User: How does the starting antibody Fv sit on its target, an FHA domain-containing protein from Saccharomycetaceae?

Target: MKNSVLPQKRYRLTILPDFRPSGLLELESNNKEDILLKHVEPADACEPNTFYAKTSVGQRPLYKLMKYRDDSLVQEFELMDKSSYIVGRASGETVVADIPIEEDTCSKQHCVIQFRQQRDQLKVYLIDLESSNKTTLNGDEIPSSHYVQLHPGDVISSLDSQYDLVFVNS

Starting design: VH: EVQLQESGPGLVKPSETLSLTCTVSGFSSSIYGMSWVRQPPGKGLEWLGVMVTETFPLYNSVFKSRLTISKDNSKNQVSLKLSSVTAADTAVYYCARPRRGTRILAYWGQGTLVTVSS VL: DIVLTQSPDSLAVSLGERATINCRASESLEMFSVDQLHWFQQKPGQPPKLLIYRASTRQSGIPDRFSGSGSRTDFTLTISSLQAEDVAVYYCHQTRSFPQTFGGGTKVEIK

In silico complex, binder last:
């Protein structure tokens, strides 16, 4: 059965079924328009802004990722307007990552922060995309390709990385 | 060298606010979630809360209505306020810092005794 | 909240003999195949001192006679040959979930 790569929210490229190069996909710089995303969002993916627009009067969390290098806060990211955020190495003009890490040991698509609506709750998950140096949560390596729930105060990093990402809500 | 030092009044009257400061040196408080833990005399340890960033605290729900933790990274200080104290709040109060990137409380101050009495 | 129940509340152990302290958690402390259970020693007038983290890993500078074992909900701290300086109260501590919680403590004495 011939398959085309179906477009998804995060995919930038559909690979044509009849013309797919034999055994090889290029995810980087040779063709900016041919970036294949490793992560496919689940059916219950939900943007925080969309979730809280359902007329809940009261406190709305403001989800943030606080990026530290060594001892210093270097960047803050609001995590409200997308259902998922790719953490990955910043490189050239082809930037797939929503949360760029300026470190050669970081994979281009390293891990993802995924928002999911489960029943009447918005829950936040972390998934490592089989990264070379893996992903740690509060100092412990998480299993690749499995969602792990994130909670406010969690610290995301990688083996021997100078960067820490702190997940919070306000 | 990593050092943490608690300070504040040793005696607080019932119904008043207990106020303590933890001053740190040998590291920047910016990256570390700074915790407060207390120990009533002859009793066990109670985790009160953590100030993760200058604006994001997490509190033990038992104390949440009376507890404020704040963090001033420019002064390398973390502060504790506990309102409406009673004799049950008499304890040694510790600040603690985790190992980087973890929640494991590896570094502790010497503690300061606060007595709530008329 | 995760409740940690230590047993016994106190024990007396002859010098050079084994001391065994148990900690039971109200729910699994496992996260990513690693147990988020830690052991502290507290001597009179001193702050708690980290002995063992992640159930079984000895903190730097802690003597080999201290070891931790167990998984999920049931954990043990063992002092293989009790020394005079080991007289203290021992606490288990979990970091799996907020609020962080401690066990009630186990007092270890020589006798």
């Amino acid at each position: 059965m011939k398959n085309s790569v179906l477009p998804q929210k995060r995919y930038r490229l559909t690979i044509l079924p009849d013309f797919r190069p034999s055994g090889l996909l290029e995810l980087e710089s040779n063709n900016k328009e041919d970036i294949l995303l490793k992560h496919v969002e689940p059916a219950d993916a939900c943007e925080p802004n969309t979730f809280y627009a359902k007329t809940s009067v009261g406190q709305r969390p403001l989800y943030k990722l606080m990026k530290y290098r060594d001892d210093s806060l270097v960047q803050e990211f609001e995590l409200m307007d997308k259902s998922s955020y790719i953490v990955g190495r910043a490189s050239g003009e082809t930037v797939v990552a929503d949360i760029p890490i300026e470190e050669d040991t970081c994979s281009k698509q390293h891990c993802v922060i995924q928002f999911r609506q489960q029943r009447d709750q918005l829950k936040v998950y972390l998934i490592d995309l089989e990264s070379s140096n893996k992903t740690t949560l509060n100092g412990d390596e998480i299993p690749s390709s499995h969602y792990v729930q994130l909670h406010p105060g969690d610290v995301i990093s990688s083996l021997d990385s100078q960067y820490d990402l702190v997940f919070v809500n306000s | 060298e990593v050092q943490l030092q608690e300070s504040g009044p040793g005696l607080v009257k019932p119904s008043e606010t207990l106020s303590l400061t933890c001053t740190v040196s040998g590291f920047s408080s910016s990256i570390y979630g700074m915790s407060w833990v207390r120990q009533p005399p002859g009793k066990g340890l109670e985790w009160l809360g953590v100030m993760v960033t200058e604006t994001f605290p997490l509190y033990n729900s038992v104390f949440k209505s009376r507890l404020t933790i704040s963090k001033d990274n420019s002064k390398n200080q973390v502060s504790l306020k506990l309102s409406s104290v009673t004799a049950a709040d008499t304890a040694v109060y510790y600040c603690a810092r985790p190992r980087r990137g973890t929640r494991i409380l590896a570094y502790w101050g010497q503690g300061t005794l606060v007595t709530v009495s008329s | 909240d995760i409740v940690l129940t230590q047993s016994p509340d106190s024990l007396a152990v002859s010098l050079g003999e084994r001391a065994t302290i148990n900690c039971r958690a109200s729910e699994s402390l496992e996260m990513f195949s690693v147990d988020q259970l830690h052991w502290f020693q507290q001597k009179p007038g001193q702050p708690p001192k980290l002995l063992i983290y992640r159930a079984s890993t000895r903190q730097s500078g802690i003597p080999d006679r201290f070891s931790g074992s167990g998984s999920r909900t049931d954990f043990t701290l063992t002092i293989s040959s009790l020394q005079a300086e080991d007289v203290a109260v021992y606490y288990c501590h979990q970091t799996r979930s907020f609020p962080q919680t401690f066990g009630g403590g186990t007092k270890v004495e020589i006798k």

Reply: The structures and binding changes here are computed predictions, not observations. Numbering is sequential along each chain. The heavy chain (HC) lies against target Y68 and D71 through CDR-H1, and against P152, G153, V168 and N169 through CDR-H2. Its CDR-H3 arginines pair with target D154 and D164, while the light chain (LC) covers the loop around target D140.

User: After HC V52→A, how well does this binder bind?

Reply: Probably far less well, so the starting design remains the incumbent. This CDR-H2 valine rests against target G153, and with alanine no reliable binding arrangement emerges. Glycine has no side chain, so the binder may need to supply the bulk here.

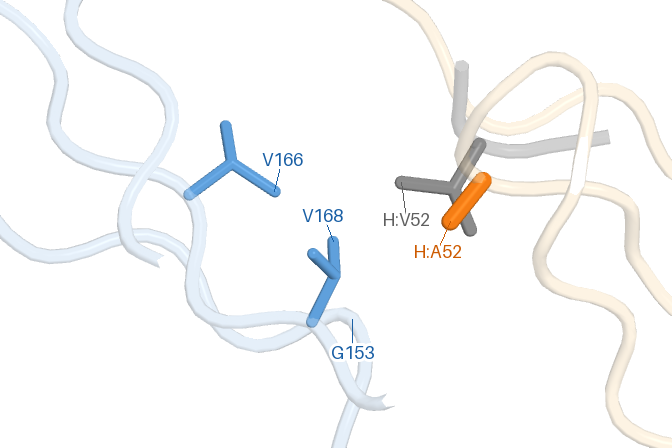
HC V52→A beside target G153, V166 and V168, with the old side chain gray, the new one orange and the target blue. Each close-up shows one of several predicted models, with close polar atoms joined by dashes; a bond that most other predictions lack is treated as absent in the text.

User: Which way does HC R103→V move binding?

Reply: Sharply downward, by prediction. The CDR-H3 arginine forms a salt bridge with target D154, whereas the variant cannot be placed with confidence. Valine plausibly lacks both the reach and the charge this aspartate needs.

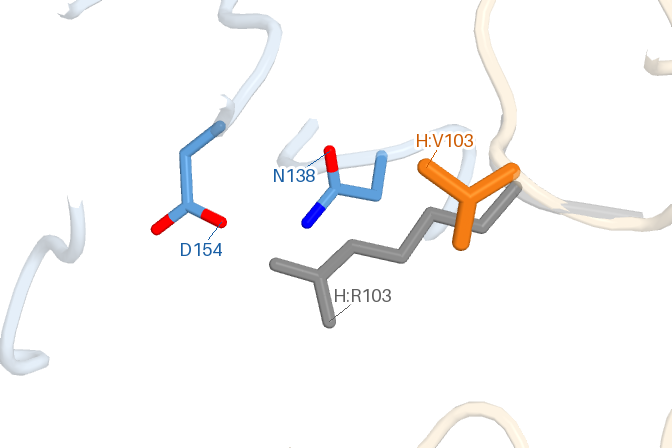
HC R103→V, overlaid on the earlier pose, with target N138 and D154.

User: Where does LC Q36→H stand relative to the incumbent?

Reply: Far ahead in predicted binding, and it becomes the incumbent. Both residues hydrogen-bond from CDR-L1 to target D140, so that contact alone does not explain the gain. Elsewhere, HC S28 gains a hydrogen bond to the target D71 backbone, and HC T53 meets target M66 and V166. The more rigid histidine may help seat the whole Fv.

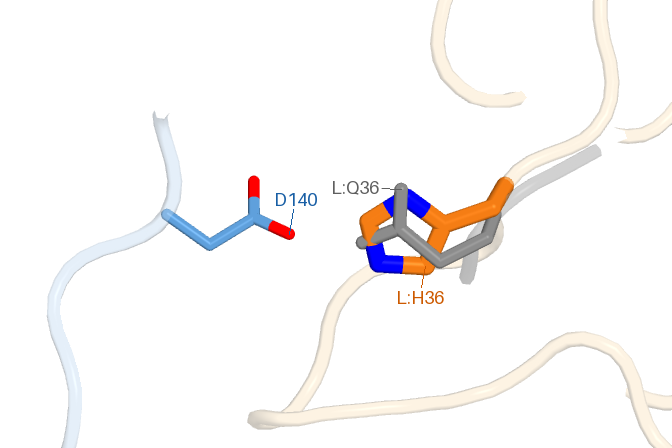
LC Q36→H beside target D140.

User: How does HC R100→D look for binding?

Reply: Very poor in the prediction, so it is dropped. This CDR-H3 arginine forms salt bridges with target D70 and D164 and hydrogen-bonds to the Q162 backbone. The variant finds no dependable pose, probably because aspartate brings negative charge to an already acidic patch.

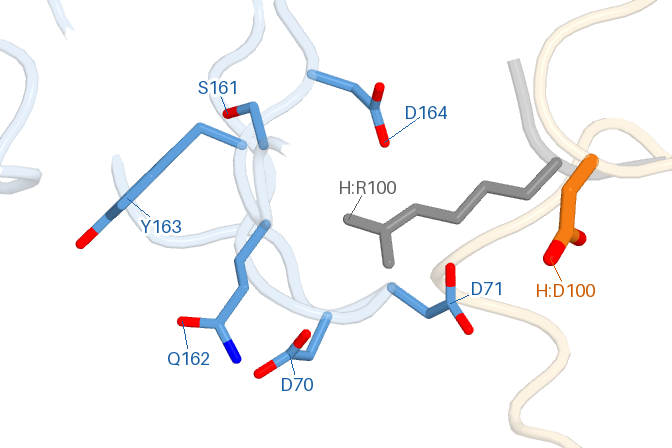
HC R100→D, overlaid on the earlier pose, with target D70, Q162 and D164.

User: Is combining HC Y32→K, T55→G and F56→A with LC F32→Y likely to hurt?

Reply: Yes, it likely hurts badly, and the incumbent stays. Beforehand, HC Y32 touches target D71, HC T55 has no stable contact, and HC F56 covers target P152, V168 and N169. LC F32 lies against target L137, D140, I142, P143 and V148. The variant has no trustworthy pose. Disturbing two largely hydrophobic patches could be responsible, but no single replacement can be blamed.

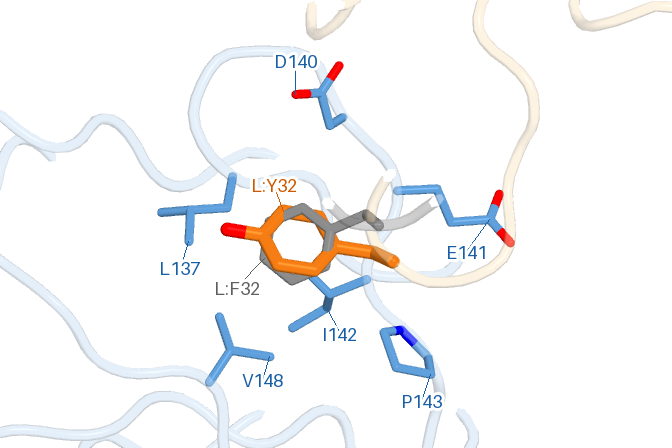
LC F32→Y with target L137, D140, I142, P143 and V148.

User: Should I prioritize HC F56→N alone?

Reply: No, predicted binding falls steeply. Asparagine at this CDR-H2 position keeps target V168 but loses P152 and N169, and HC T53 parts from target V166. A small polar side chain seems unable to replace the ring's broad nonpolar surface.

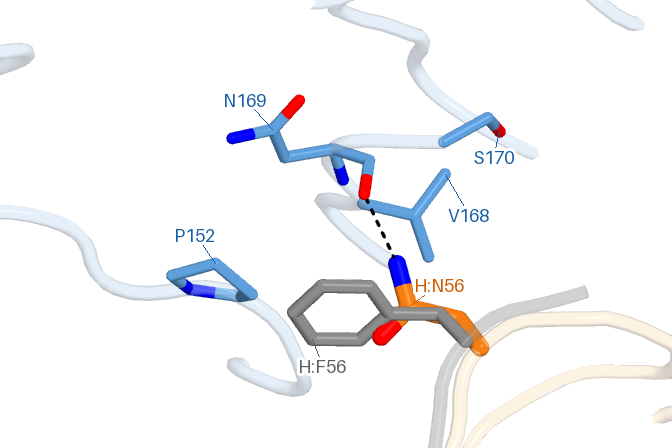
HC F56→N, with the old binder overlaid on the new pose, near target P152, V168 and N169.

User: How well does the binder do after HC L58→F?

Reply: Probably much less well, so leucine stays. It only grazes target P152 and G153 from CDR-H2, and phenylalanine makes no lasting contact. HC T53 again loses target V166. The ring may unsettle the loop, though these small changes hardly explain so large a drop.

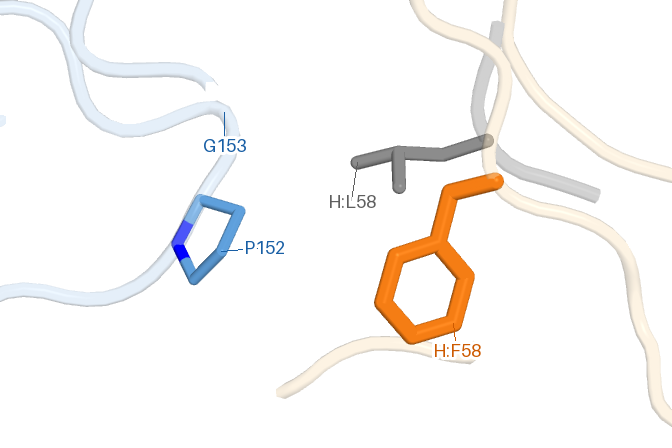
HC L58→F near target P152 and G153.

User: In which direction does HC S30→N take binding?

Reply: Upward in the prediction, making this the new incumbent. The CDR-H1 serine touches target Y68 and hydrogen-bonds to the D71 backbone. Asparagine keeps both contacts and also nestles against D71, suggesting that a slightly larger polar group fits this turn better.

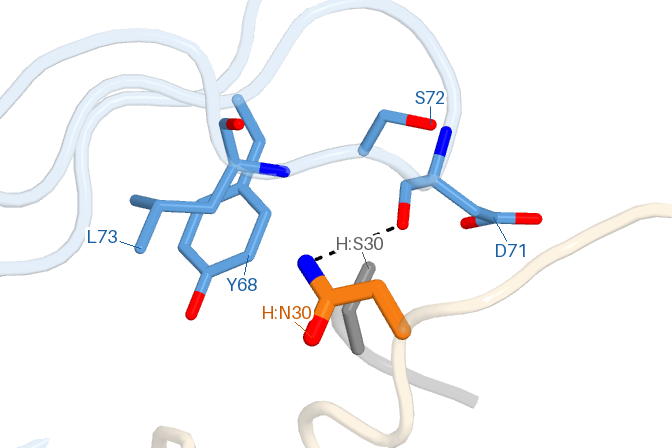
HC S30→N with target Y68, D71, S72 and L73.

User: Where does a round of HC Y32→D, T53→F and L58→Y with LC F32→A stand?

Reply: Far behind the incumbent in predicted binding. By now HC Y32 touches target Y68 and V166 and hydrogen-bonds to D164. HC T53 sits on target M66, Y68 and V166, HC L58 brushes P152, and LC F32 covers its usual patch. The variant yields no credible pose. Charge repulsion, crowding and lost hydrophobic contact are all possible, and this round cannot separate them.

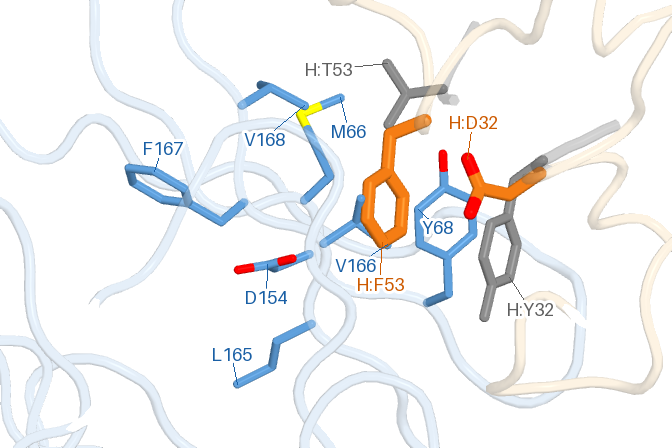
HC T53→F and Y32→D, overlaid on the earlier pose, with target M66, Y68 and V166.

User: How do HC Y32→R, T53→V, P57→T and G101→R look together?

Reply: Promising: predicted binding improves, and all four enter the incumbent. HC R32 keeps target Y68, gives up V166, hydrogen-bonds to the D70 backbone and forms a salt bridge with D164. HC V53 keeps threonine's three partners, while HC position 57 has no stable target contact either way.

In CDR-H3, HC R101 retains glycine's backbone hydrogen bond to target G139, adding a salt bridge to D164 and hydrogen bonds to S157 and the S161 backbone. Positive charge should suit this acidic area, but the credit belongs to the group.

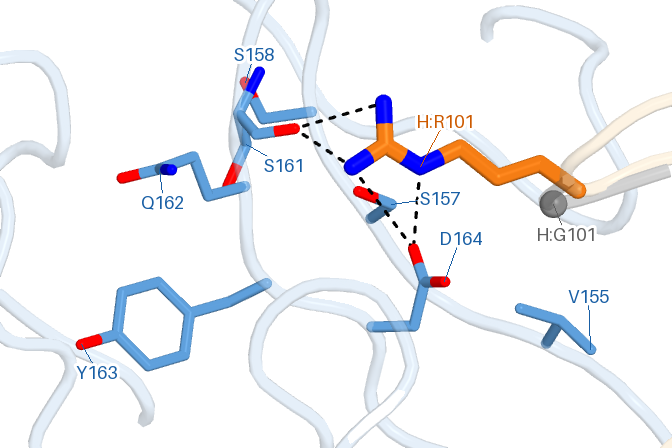
HC G101→R with target S157, S161 and D164.

User: Is HC R101→S likely to hurt the interaction?

Reply: No, it probably stays about the same, and the incumbent keeps arginine. Serine loses target S157 and S161 but preserves the G139 backbone bond and hydrogen-bonds to D164. Neighboring HC R100 picks up the target S161 backbone, though it loses its D70 salt bridge. A charge at HC position 101 thus appears dispensable.

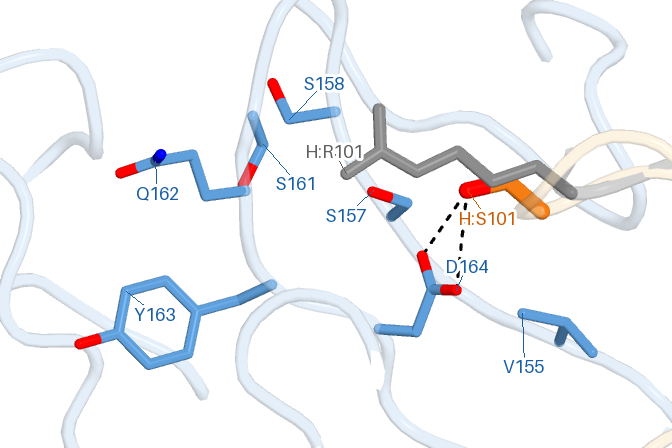
HC R101→S with target S157, S161 and D164.

User: Should I prioritize HC S28→N, F56→T and T102→V with LC F32→L?

Reply: No, binding is expected to fall. At HC position 28, a faint contact shifts from target D71 to S72, while HC V102 skims target N138 and G139 as threonine does. HC T56 keeps only target V168, and LC L32 loses target P143. Shrinking the two aromatic residues is a plausible cause, consistent with HC F56→N, but their shares are unknown.

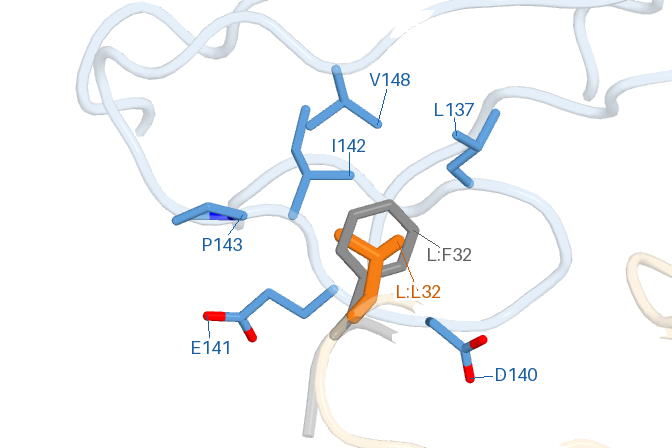
LC F32→L with target L137, I142, P143 and V148.

User: After LC R54→K, how well does it bind?

Reply: Probably about as well as before, so arginine stays. Lysine at this CDR-L2 position keeps the salt bridge to target D140 but loses the hydrogen bond to the G139 backbone, which seems to contribute little.

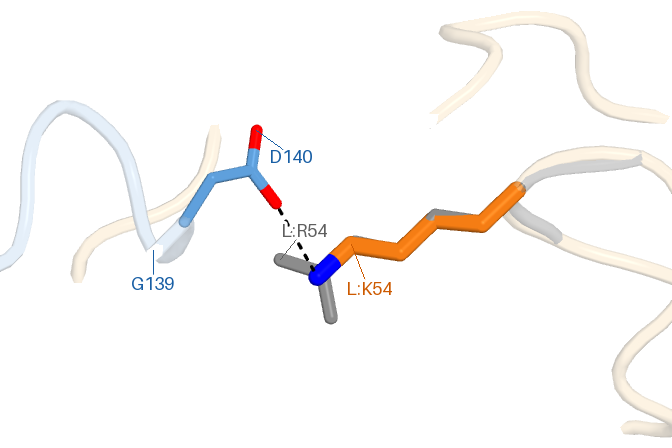
LC R54→K, with the old binder overlaid on the new pose, beside target G139 and D140.

User: Which way does HC T55→D shift binding?

Reply: Neither way to any real extent in the prediction, so the incumbent stands. The CDR-H2 threonine just brushes target M66, whereas aspartate forms a salt bridge with target K64. The cost of shedding water from both charges may cancel the attraction.

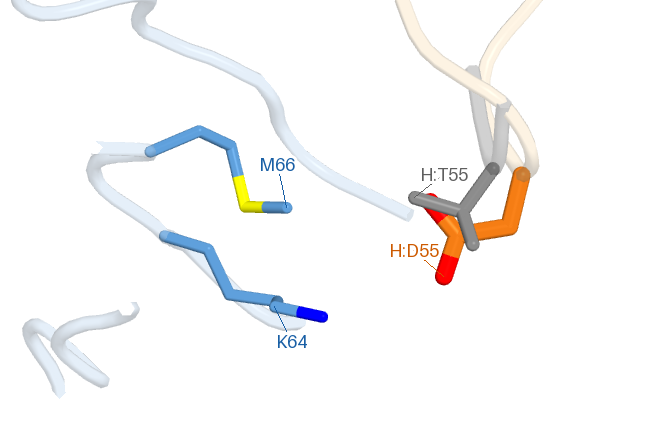
HC T55→D with target K64 and M66.

User: Which design is best overall, and what does this target want?

Reply: The best carries LC Q36→H and HC S30→N, Y32→R, T53→V, P57→T and G101→R. It is predicted to bind far better than the starting design, with a confidently modelled interface.

Final design: VH: EVQLQESGPGLVKPSETLSLTCTVSGFSSNIRGMSWVRQPPGKGLEWLGVMVVETFTLYNSVFKSRLTISKDNSKNQVSLKLSSVTAADTAVYYCARPRRRTRILAYWGQGTLVTVSS VL: DIVLTQSPDSLAVSLGERATINCRASESLEMFSVDHLHWFQQKPGQPPKLLIYRASTRQSGIPDRFSGSGSRTDFTLTISSLQAEDVAVYYCHQTRSFPQTFGGGTKVEIK

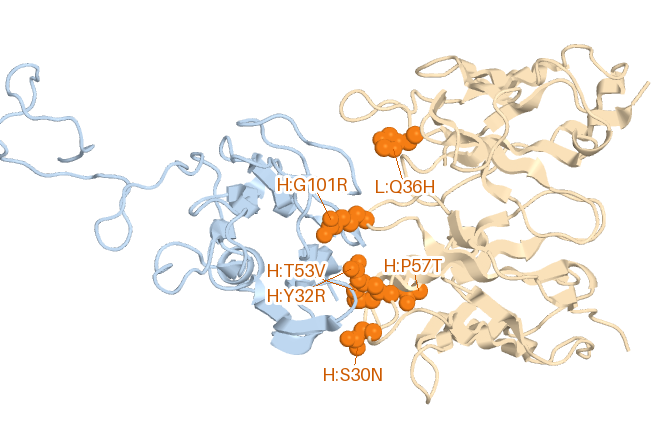
The whole final complex, with the target pale blue, the binder pale orange and side chains that differ from the start as orange spheres.

The predictions favor arginines at HC 100 and 103, facing target D70 and D154. HC R32 and R101 meet target D164, though serine also serves at HC 101. Target D140 is well matched by LC H36 and either arginine or lysine at LC 54, and the turn at target D71 by HC N30.

For the nonpolar surfaces, they favor HC V52 against target G153 and HC F56 over P152 and V168. The best design also holds HC V53 on target M66, Y68 and V166, and LC F32 on L137, I142, P143 and V148, although neither position is varied alone. The changes to avoid are shrinking HC V52 or F56, removing the charge of HC R103, reversing that of HC R100, and placing an aromatic ring at HC 58.